An isoleucine, set in a strand whose backbone was open to pairing, lay at the centre of this site on a DUF4174 domain-containing protein from Lentimicrobium. Its partner was a 70-residue minibinder. Every judgement of binding below came from a computed assessment of a modelled structure, and nothing was measured.

Target sequence: MKALVFVFLIIFYSGMNGIAQNRIQGWNTEKITSIQVELTSPDSETEIYIFNTKQDIDTIISFLKNIDFRELNGNSIDAEVQKNNWKCKIVFQGQRDQVYLYKKSGCVGKTSFLIDDNVIENFRIMVEELLSKAQ

Starting binder: SEREETLAEVFEALELFKDGQDDAGYEMLKAIMKKFNLTREELKEYIHEAALLLAAKYGMSAIRVRVPDQ

Folding the sequences together gives this model.
Amino acid sequence: MKALVFVFLIIFYSGMNGIAQNRIQGWNTEKITSIQVELTSPDSETEIYIFNTKQDIDTIISFLKNIDFRELNGNSIDAEVQKNNWKCKIVFQGQRDQVYLYKKSGCVGKTSFLIDDNVIENFRIMVEELLSKAQ
Amino acid sequence: SEREETLAEVFEALELFKDGQDDAGYEMLKAIMKKFNLTREELKEYIHEAALLLAAKYGMSAIRVRVPDQ
């Protein structure tokens, strides 16, 4: 009885977290040999960062694994919010799915999610720190 | 081939970014886009390939590149 209730709670909680949990947790990160981060400012200035060490790749993936990707619940992504804020596109060598980060939303592959407002700013800060240490 | 020629020129532009000459690197990428009639997405693909070659040649772990507008 306790084991059945525990399994039910895990399935229910995992089902809700599975909807909100990002698929990046299941990636084979050992196959990822480089990461391209494309950051576009609100002024439409674009910079590309390329990281190719295991340490930097693992740091970036760890950040992405900890993002709380929440279900949209039928809401659409506000294009005007995306237009007037930072945009981030992340491309991986060794993983097919791309990741996109915006002010209030993000994508993993073809699936869109809500994310916390501070995620893209914190990601930008981490990327700049990794670059400065690589020098 | 034209692909090999394009990649070599993009590599040279990335060497400018590696050396801190960001404005010169940016202008060179603009010229490369015009010379080889590249879309912005094609240029980004060449930048990624060239960055890996740059890393192999110089032992670099990361690079930042300013991308020209289309």

At the start, binder residues 61 to 67 ran alongside target T46 to N52, joined by backbone hydrogen bonds. The binder's third helix lay over the same sheet, and binder H48, A51 and I63 gathered around the target's isoleucine, I50. All substitutions were in the binder, each made on the best design so far, called the working design.

## Design 1

Y26R changed a residue with no lasting target contact, H48Y one that touched target S34, Q36 and I50, and S61D one whose backbone paired with target N52. The result was predicted to bind better and became the working design. R26 formed a salt bridge with target E45, Y48 hydrogen-bonded to target S34 and Q93, and D61 reached target T53. The charge pair may have helped, although no substitution was isolated.

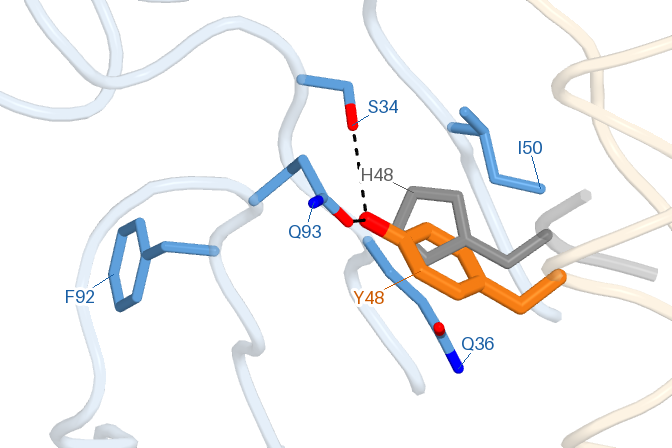
H48Y, with the old side chain in gray, the new in orange, and target S34, Q36, I50, F92 and Q93 in blue. In every panel, a dashed line is a polar contact in that particular model; the discussion ignores those that don't recur across predictions.

## Design 2

Y48H restored histidine where tyrosine had met target S34, Q36 and Q93, and V67L lengthened a side chain resting on target T46 and I48. The pair was predicted to be beneficial and was kept. H48 recovered its original contacts, and L67 retained valine's partners, perhaps covering them more fully. Binder E41 gained a salt bridge to target K89, while binder R40 lost its hydrogen bond to target T46.

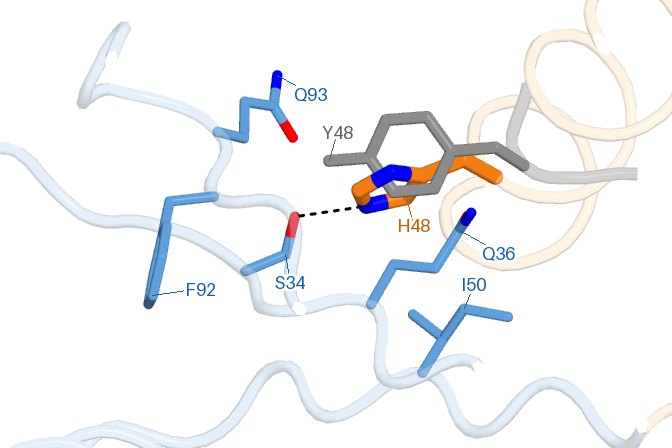
Y48H beside target S34, Q36, I50 and Q93.

## Design 3

A55L enlarged a third-helix residue that had only grazed target N52. This design was predicted to bind better and was carried forward. L55 lay against N52, and that added packing plausibly outweighed the backbone hydrogen bonds that binder M60 and D61 no longer made there. Binder R64 gained a salt bridge to target E128, as binder R66 lost one to target E45.

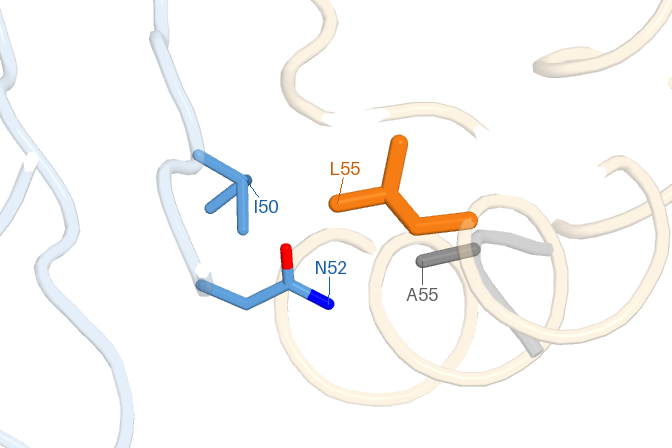
A55L near target I50 and N52.

## Design 4

L67Q replaced the leucine on target T46 and I48, and D69H removed a negative charge near target E45. Together they were predicted to be deleterious and were dropped. Q67 kept the same partners and H69 touched target S44. A polar amide probably suited the nonpolar surface of target I48 less well, though H69 may have contributed.

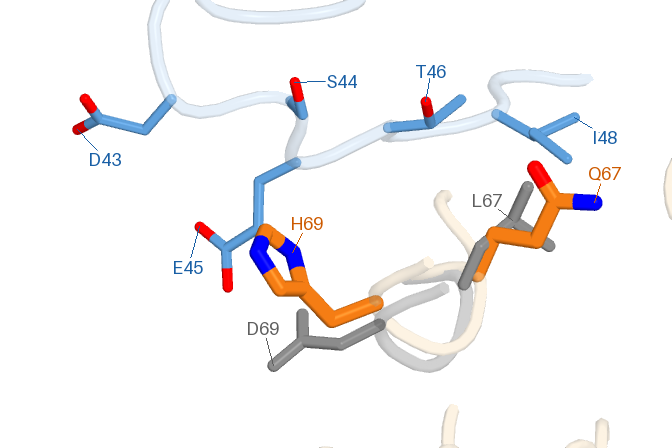
L67Q and D69H with target S44, E45, T46 and I48.

## Design 5

R26K altered the partner of target E45, H48Q that of target S34, Q36 and I50, and L67M that of target T46 and I48. The set was predicted to be neutral, so the working design stood. K26 lost the salt bridge and Q48 the hydrogen bonds, while M67 preserved the packing. Those polar contacts therefore seemed dispensable, and methionine an adequate nonpolar substitute.

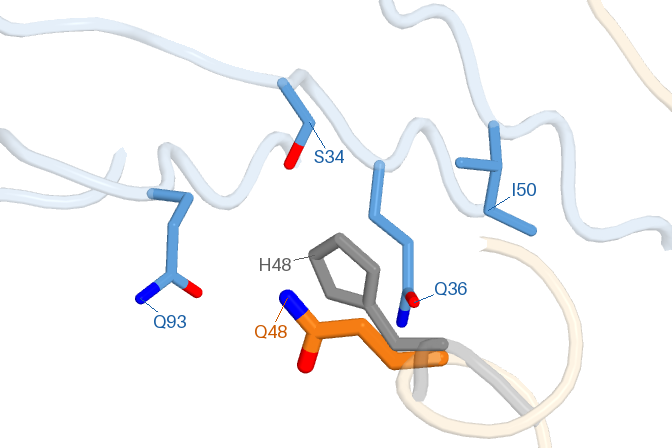
H48Q among target S34, Q36, I50 and Q93.

## Design 6

L52M changed a residue in faint contact with target S34, I50 and N52. It came with L67K, over target T46 and I48, and D69N, near target E45. The variant was predicted to bind far worse and was discarded. No reliable bound arrangement emerged, so contacts could not explain the loss, but the charge at position 67 was a reasonable suspect.

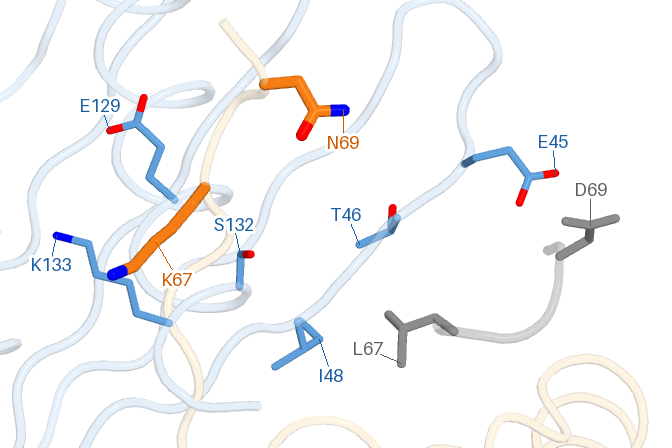
L67K and D69N, overlaid on the earlier design's pose, with target E45, T46 and I48.

## Design 7

K44L removed the lysine paired with target E38, and V65K charged a strand position whose backbone bonded to target I48. They were predicted to be strongly deleterious and were not kept. The binder could not be placed with confidence. Either the missing salt bridge or a charge within the paired strand could have been responsible.

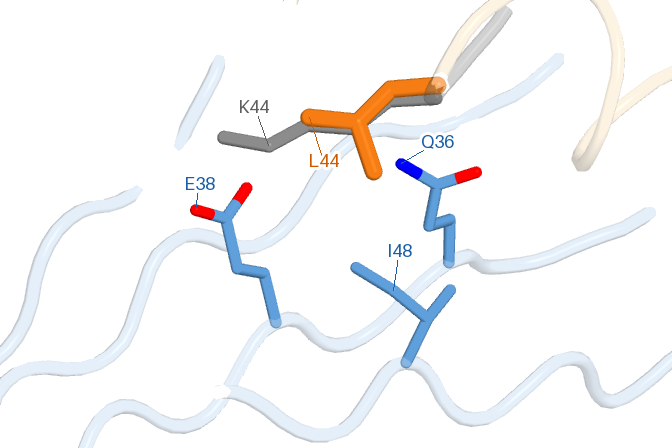
K44L, overlaid on the earlier design's pose, with target Q36, E38 and I48.

## Design 8

D61S returned serine to a loop position touching target T53 and A134. It was predicted to be neutral, and aspartate stayed. S61 still met target T53 and regained the backbone bond to target N52, suggesting that the acidic side chain added little.

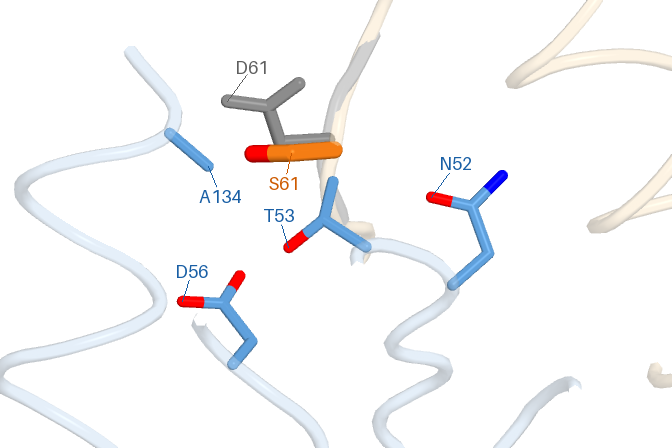
D61S beside target N52, T53, D56 and A134.

## Design 9

R66Y replaced an arginine that lay against target E47 and formed a salt bridge with it. The design was predicted to bind about as well and was not adopted. Y66 rested on target E45 and E47, and binder R64 gained a hydrogen bond to target Y49, possibly offsetting the lost charge pair.

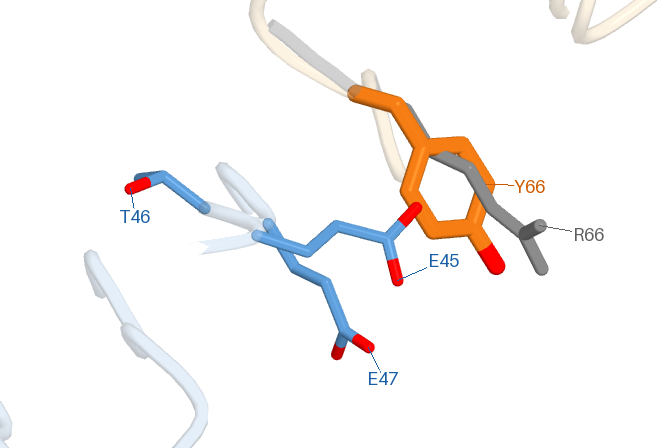
R66Y over target E45, T46 and E47.

## Design 10

L67R, made alone, exchanged the leucine on target T46 and I48 for arginine. It was predicted to be strongly deleterious, and leucine remained. R67 kept both contacts and even added a hydrogen bond to T46. The likely cost was holding a charged group against a nonpolar patch, consistent with the earlier glutamine and lysine variants.

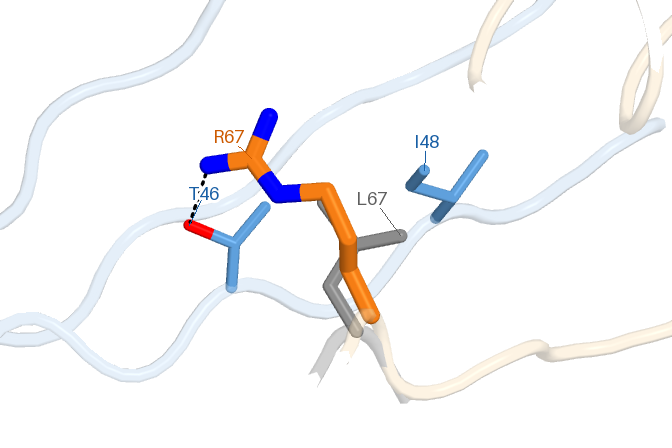
L67R against target T46 and I48.

## Design 11

H48R replaced the histidine on target S34, Q36 and I50, and A51G removed a methyl group from against I50. The combination was predicted to be neutral and was set aside. R48 kept only target Q36, and G51 scarcely reached target I50. Binder L52 and L55 now closed on that isoleucine, which may have compensated.

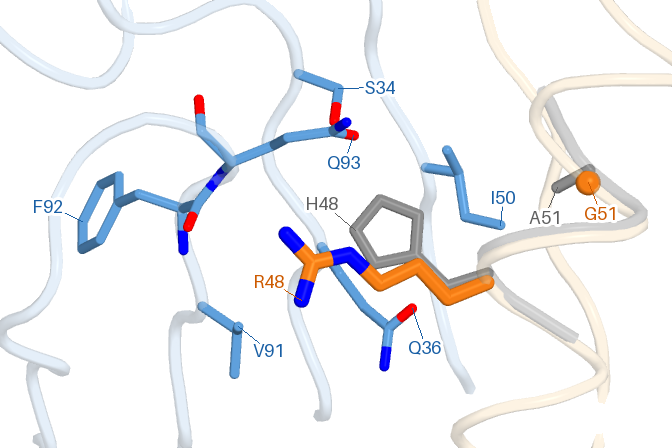
H48R and A51G with target S34, Q36, I50 and Q93.

## Design 12

L52Y enlarged a residue that skimmed target S34, I50 and N52. R64E reversed a charge that paired with target E128 and lay across target E47, Y49 and L131. The variant was predicted to bind about as well, leaving the working design unchanged. E64 came near the like-charged target E47 but still covered Y49 and L131, hydrogen-bonding to the former. Y52 spread over target T33, S34, N52 and Q93, so a gain may have masked a loss.

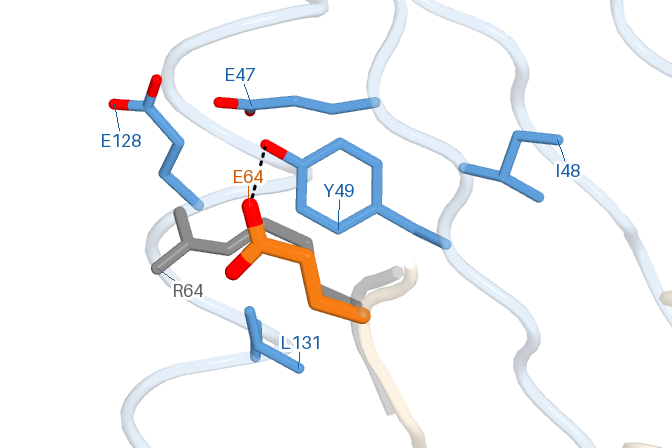
R64E among target E47, Y49, E128 and L131.

## Design 13

K44R, L55I and A62G altered the residues resting on target E38, N52 and F51, respectively. This design was predicted to bind far worse and was dropped. R44 preserved the salt bridge, but I55 and G62 made only glancing contacts. Lost packing seemed the likeliest cause, though it could not be assigned to one position.

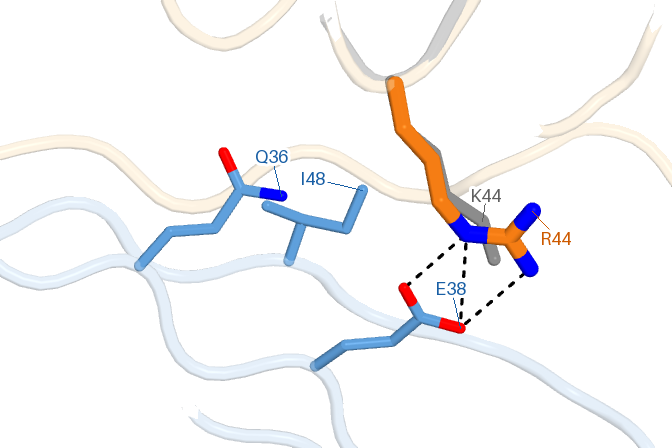
K44R near target Q36, E38 and I48.

## Design 14

A51I put a larger, branched side chain where alanine met target I50. The substitution was predicted to be strongly deleterious and was rejected. I51 still touched I50, but binder H48 lost its bond to target S34, and binder L55 its packing on target N52. The extra bulk probably kept the helix from seating closely.

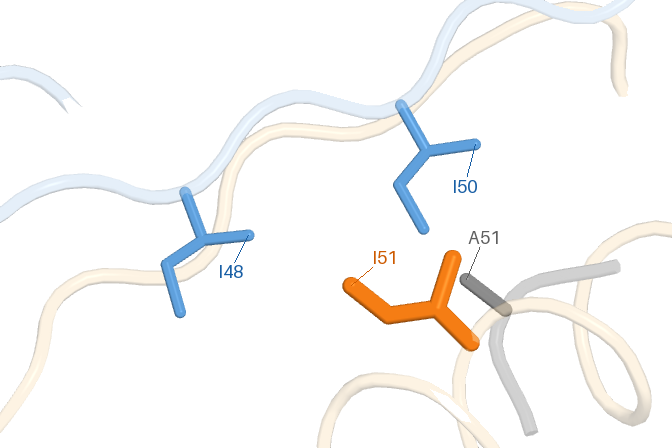
A51I beside target I48 and I50.

## Design 15

I63K replaced the isoleucine against target I50, R64K the partner of target E128, and D69L the acid near target E45. The trio was predicted to bind far worse and was not retained. K63 kept its backbone bond but stopped packing on I50, K64 paired with target E47 instead, and L69 touched E45. Uncovering target I50 was a plausible cause, but was not tested separately.

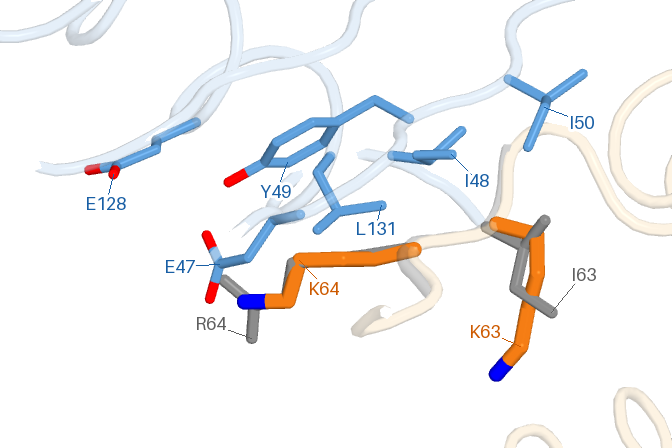
I63K and R64K with target E47, Y49, I50, E128 and L131.

## Design 16

R64K and R66I removed both strand arginines, which had formed salt bridges with target E128 and E47, respectively. The pair was predicted to be strongly deleterious and was discarded. Without a trustworthy model of the complex, the reason remained unclear. Each arginine had been replaced in an otherwise neutral design, so the double loss or these particular replacements may have mattered.

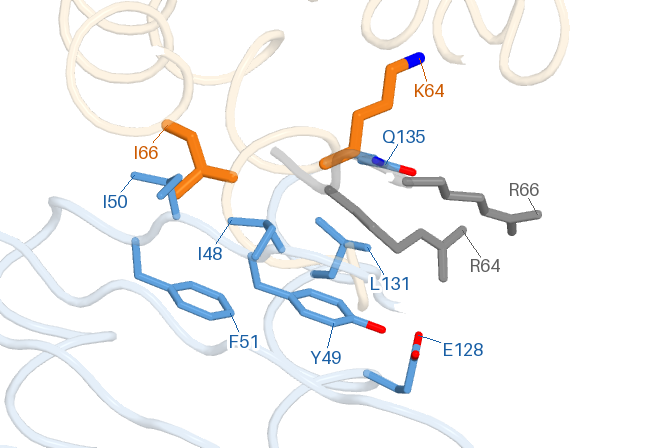
R64K and R66I, overlaid on the earlier design's pose, with target Y49, E128 and L131.

## Design 17

H48R, at the contact with target S34, Q36 and I50, was combined with D61S, beside target T53 and A134. They were predicted to be neutral, and neither was kept. R48 made only marginal contacts, and S61 bonded through its backbone to target N52. Both positions again appeared tolerant.

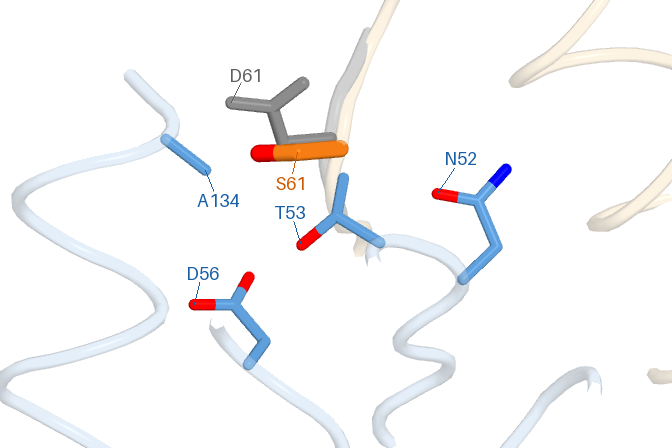
D61S with target N52, T53, D56 and A134.

## Design 18

L55G deleted the side chain on target N52, L67V shortened the one on target T46 and I48, and D69E lengthened the acid near target E45. The result was predicted to bind far worse and was dropped. G55 hardly reached N52, while V67 and E69 kept their predecessors' neighbours. Shrinking both leucines probably gave up useful packing.

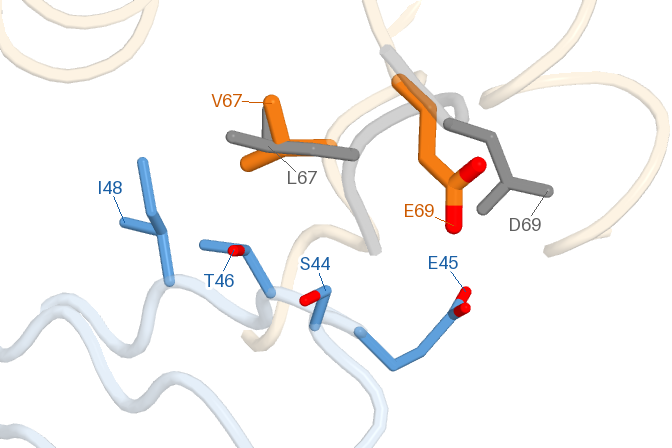
L67V and D69E near target S44, E45, T46 and I48.

## Design 19

D61E and D69E extended two loop acids, one on target T53 and A134, the other near target E45. The change was predicted to be neutral and was not adopted. E61 made a backbone bond to target N52 but approached the like-charged target D56, and E69 had no persistent partner. These peripheral positions seemed to have room for either acid.

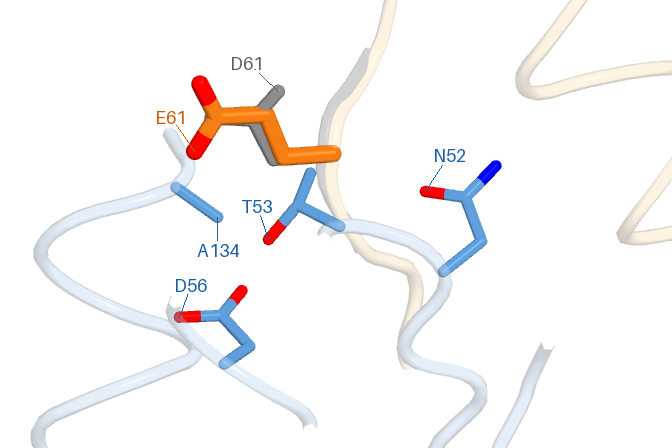
D61E beside target N52, T53, D56 and A134.

## What the target favored

Design 3 was the best overall. It carried Y26R, A55L, S61D and V67L, and was predicted to bind far better than the starting binder, with a confidently modelled interface.

Final binder: SEREETLAEVFEALELFKDGQDDAGREMLKAIMKKFNLTREELKEYIHEAALLLLAKYGMDAIRVRLPDQ

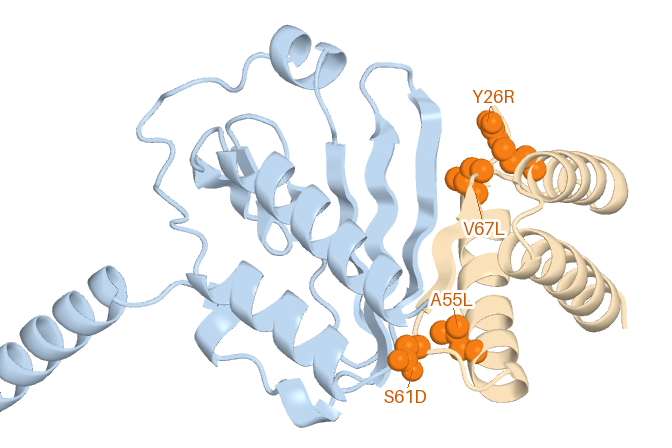
The final complex, with the target in pale blue, the binder in pale orange, and side chains that differ from the start as orange spheres.

The predictions favored a binder that paired its backbone at positions 63, 65 and 67 with target I50, I48 and T46, and surrounded that pairing with well-fitted nonpolar side chains. Single substitutions gave the clearest guidance: leucine rather than alanine at binder position 55, a small residue rather than isoleucine at 51, and leucine rather than arginine at 67, where methionine also seemed acceptable. Combined substitutions supported, less directly, keeping binder A62, I63 and V65, and K44 opposite target E38.

Polar contacts were more negotiable. Binder positions 26, 48, 61 and 69 accepted alternatives with little change in predicted binding, and either arginine at 64 or 66 could be replaced in some settings. The models disfavored charge at the nonpolar positions 63, 65 and 67, bulk at 51, reduced packing at 55 and 62, and the one design that lost both strand arginines.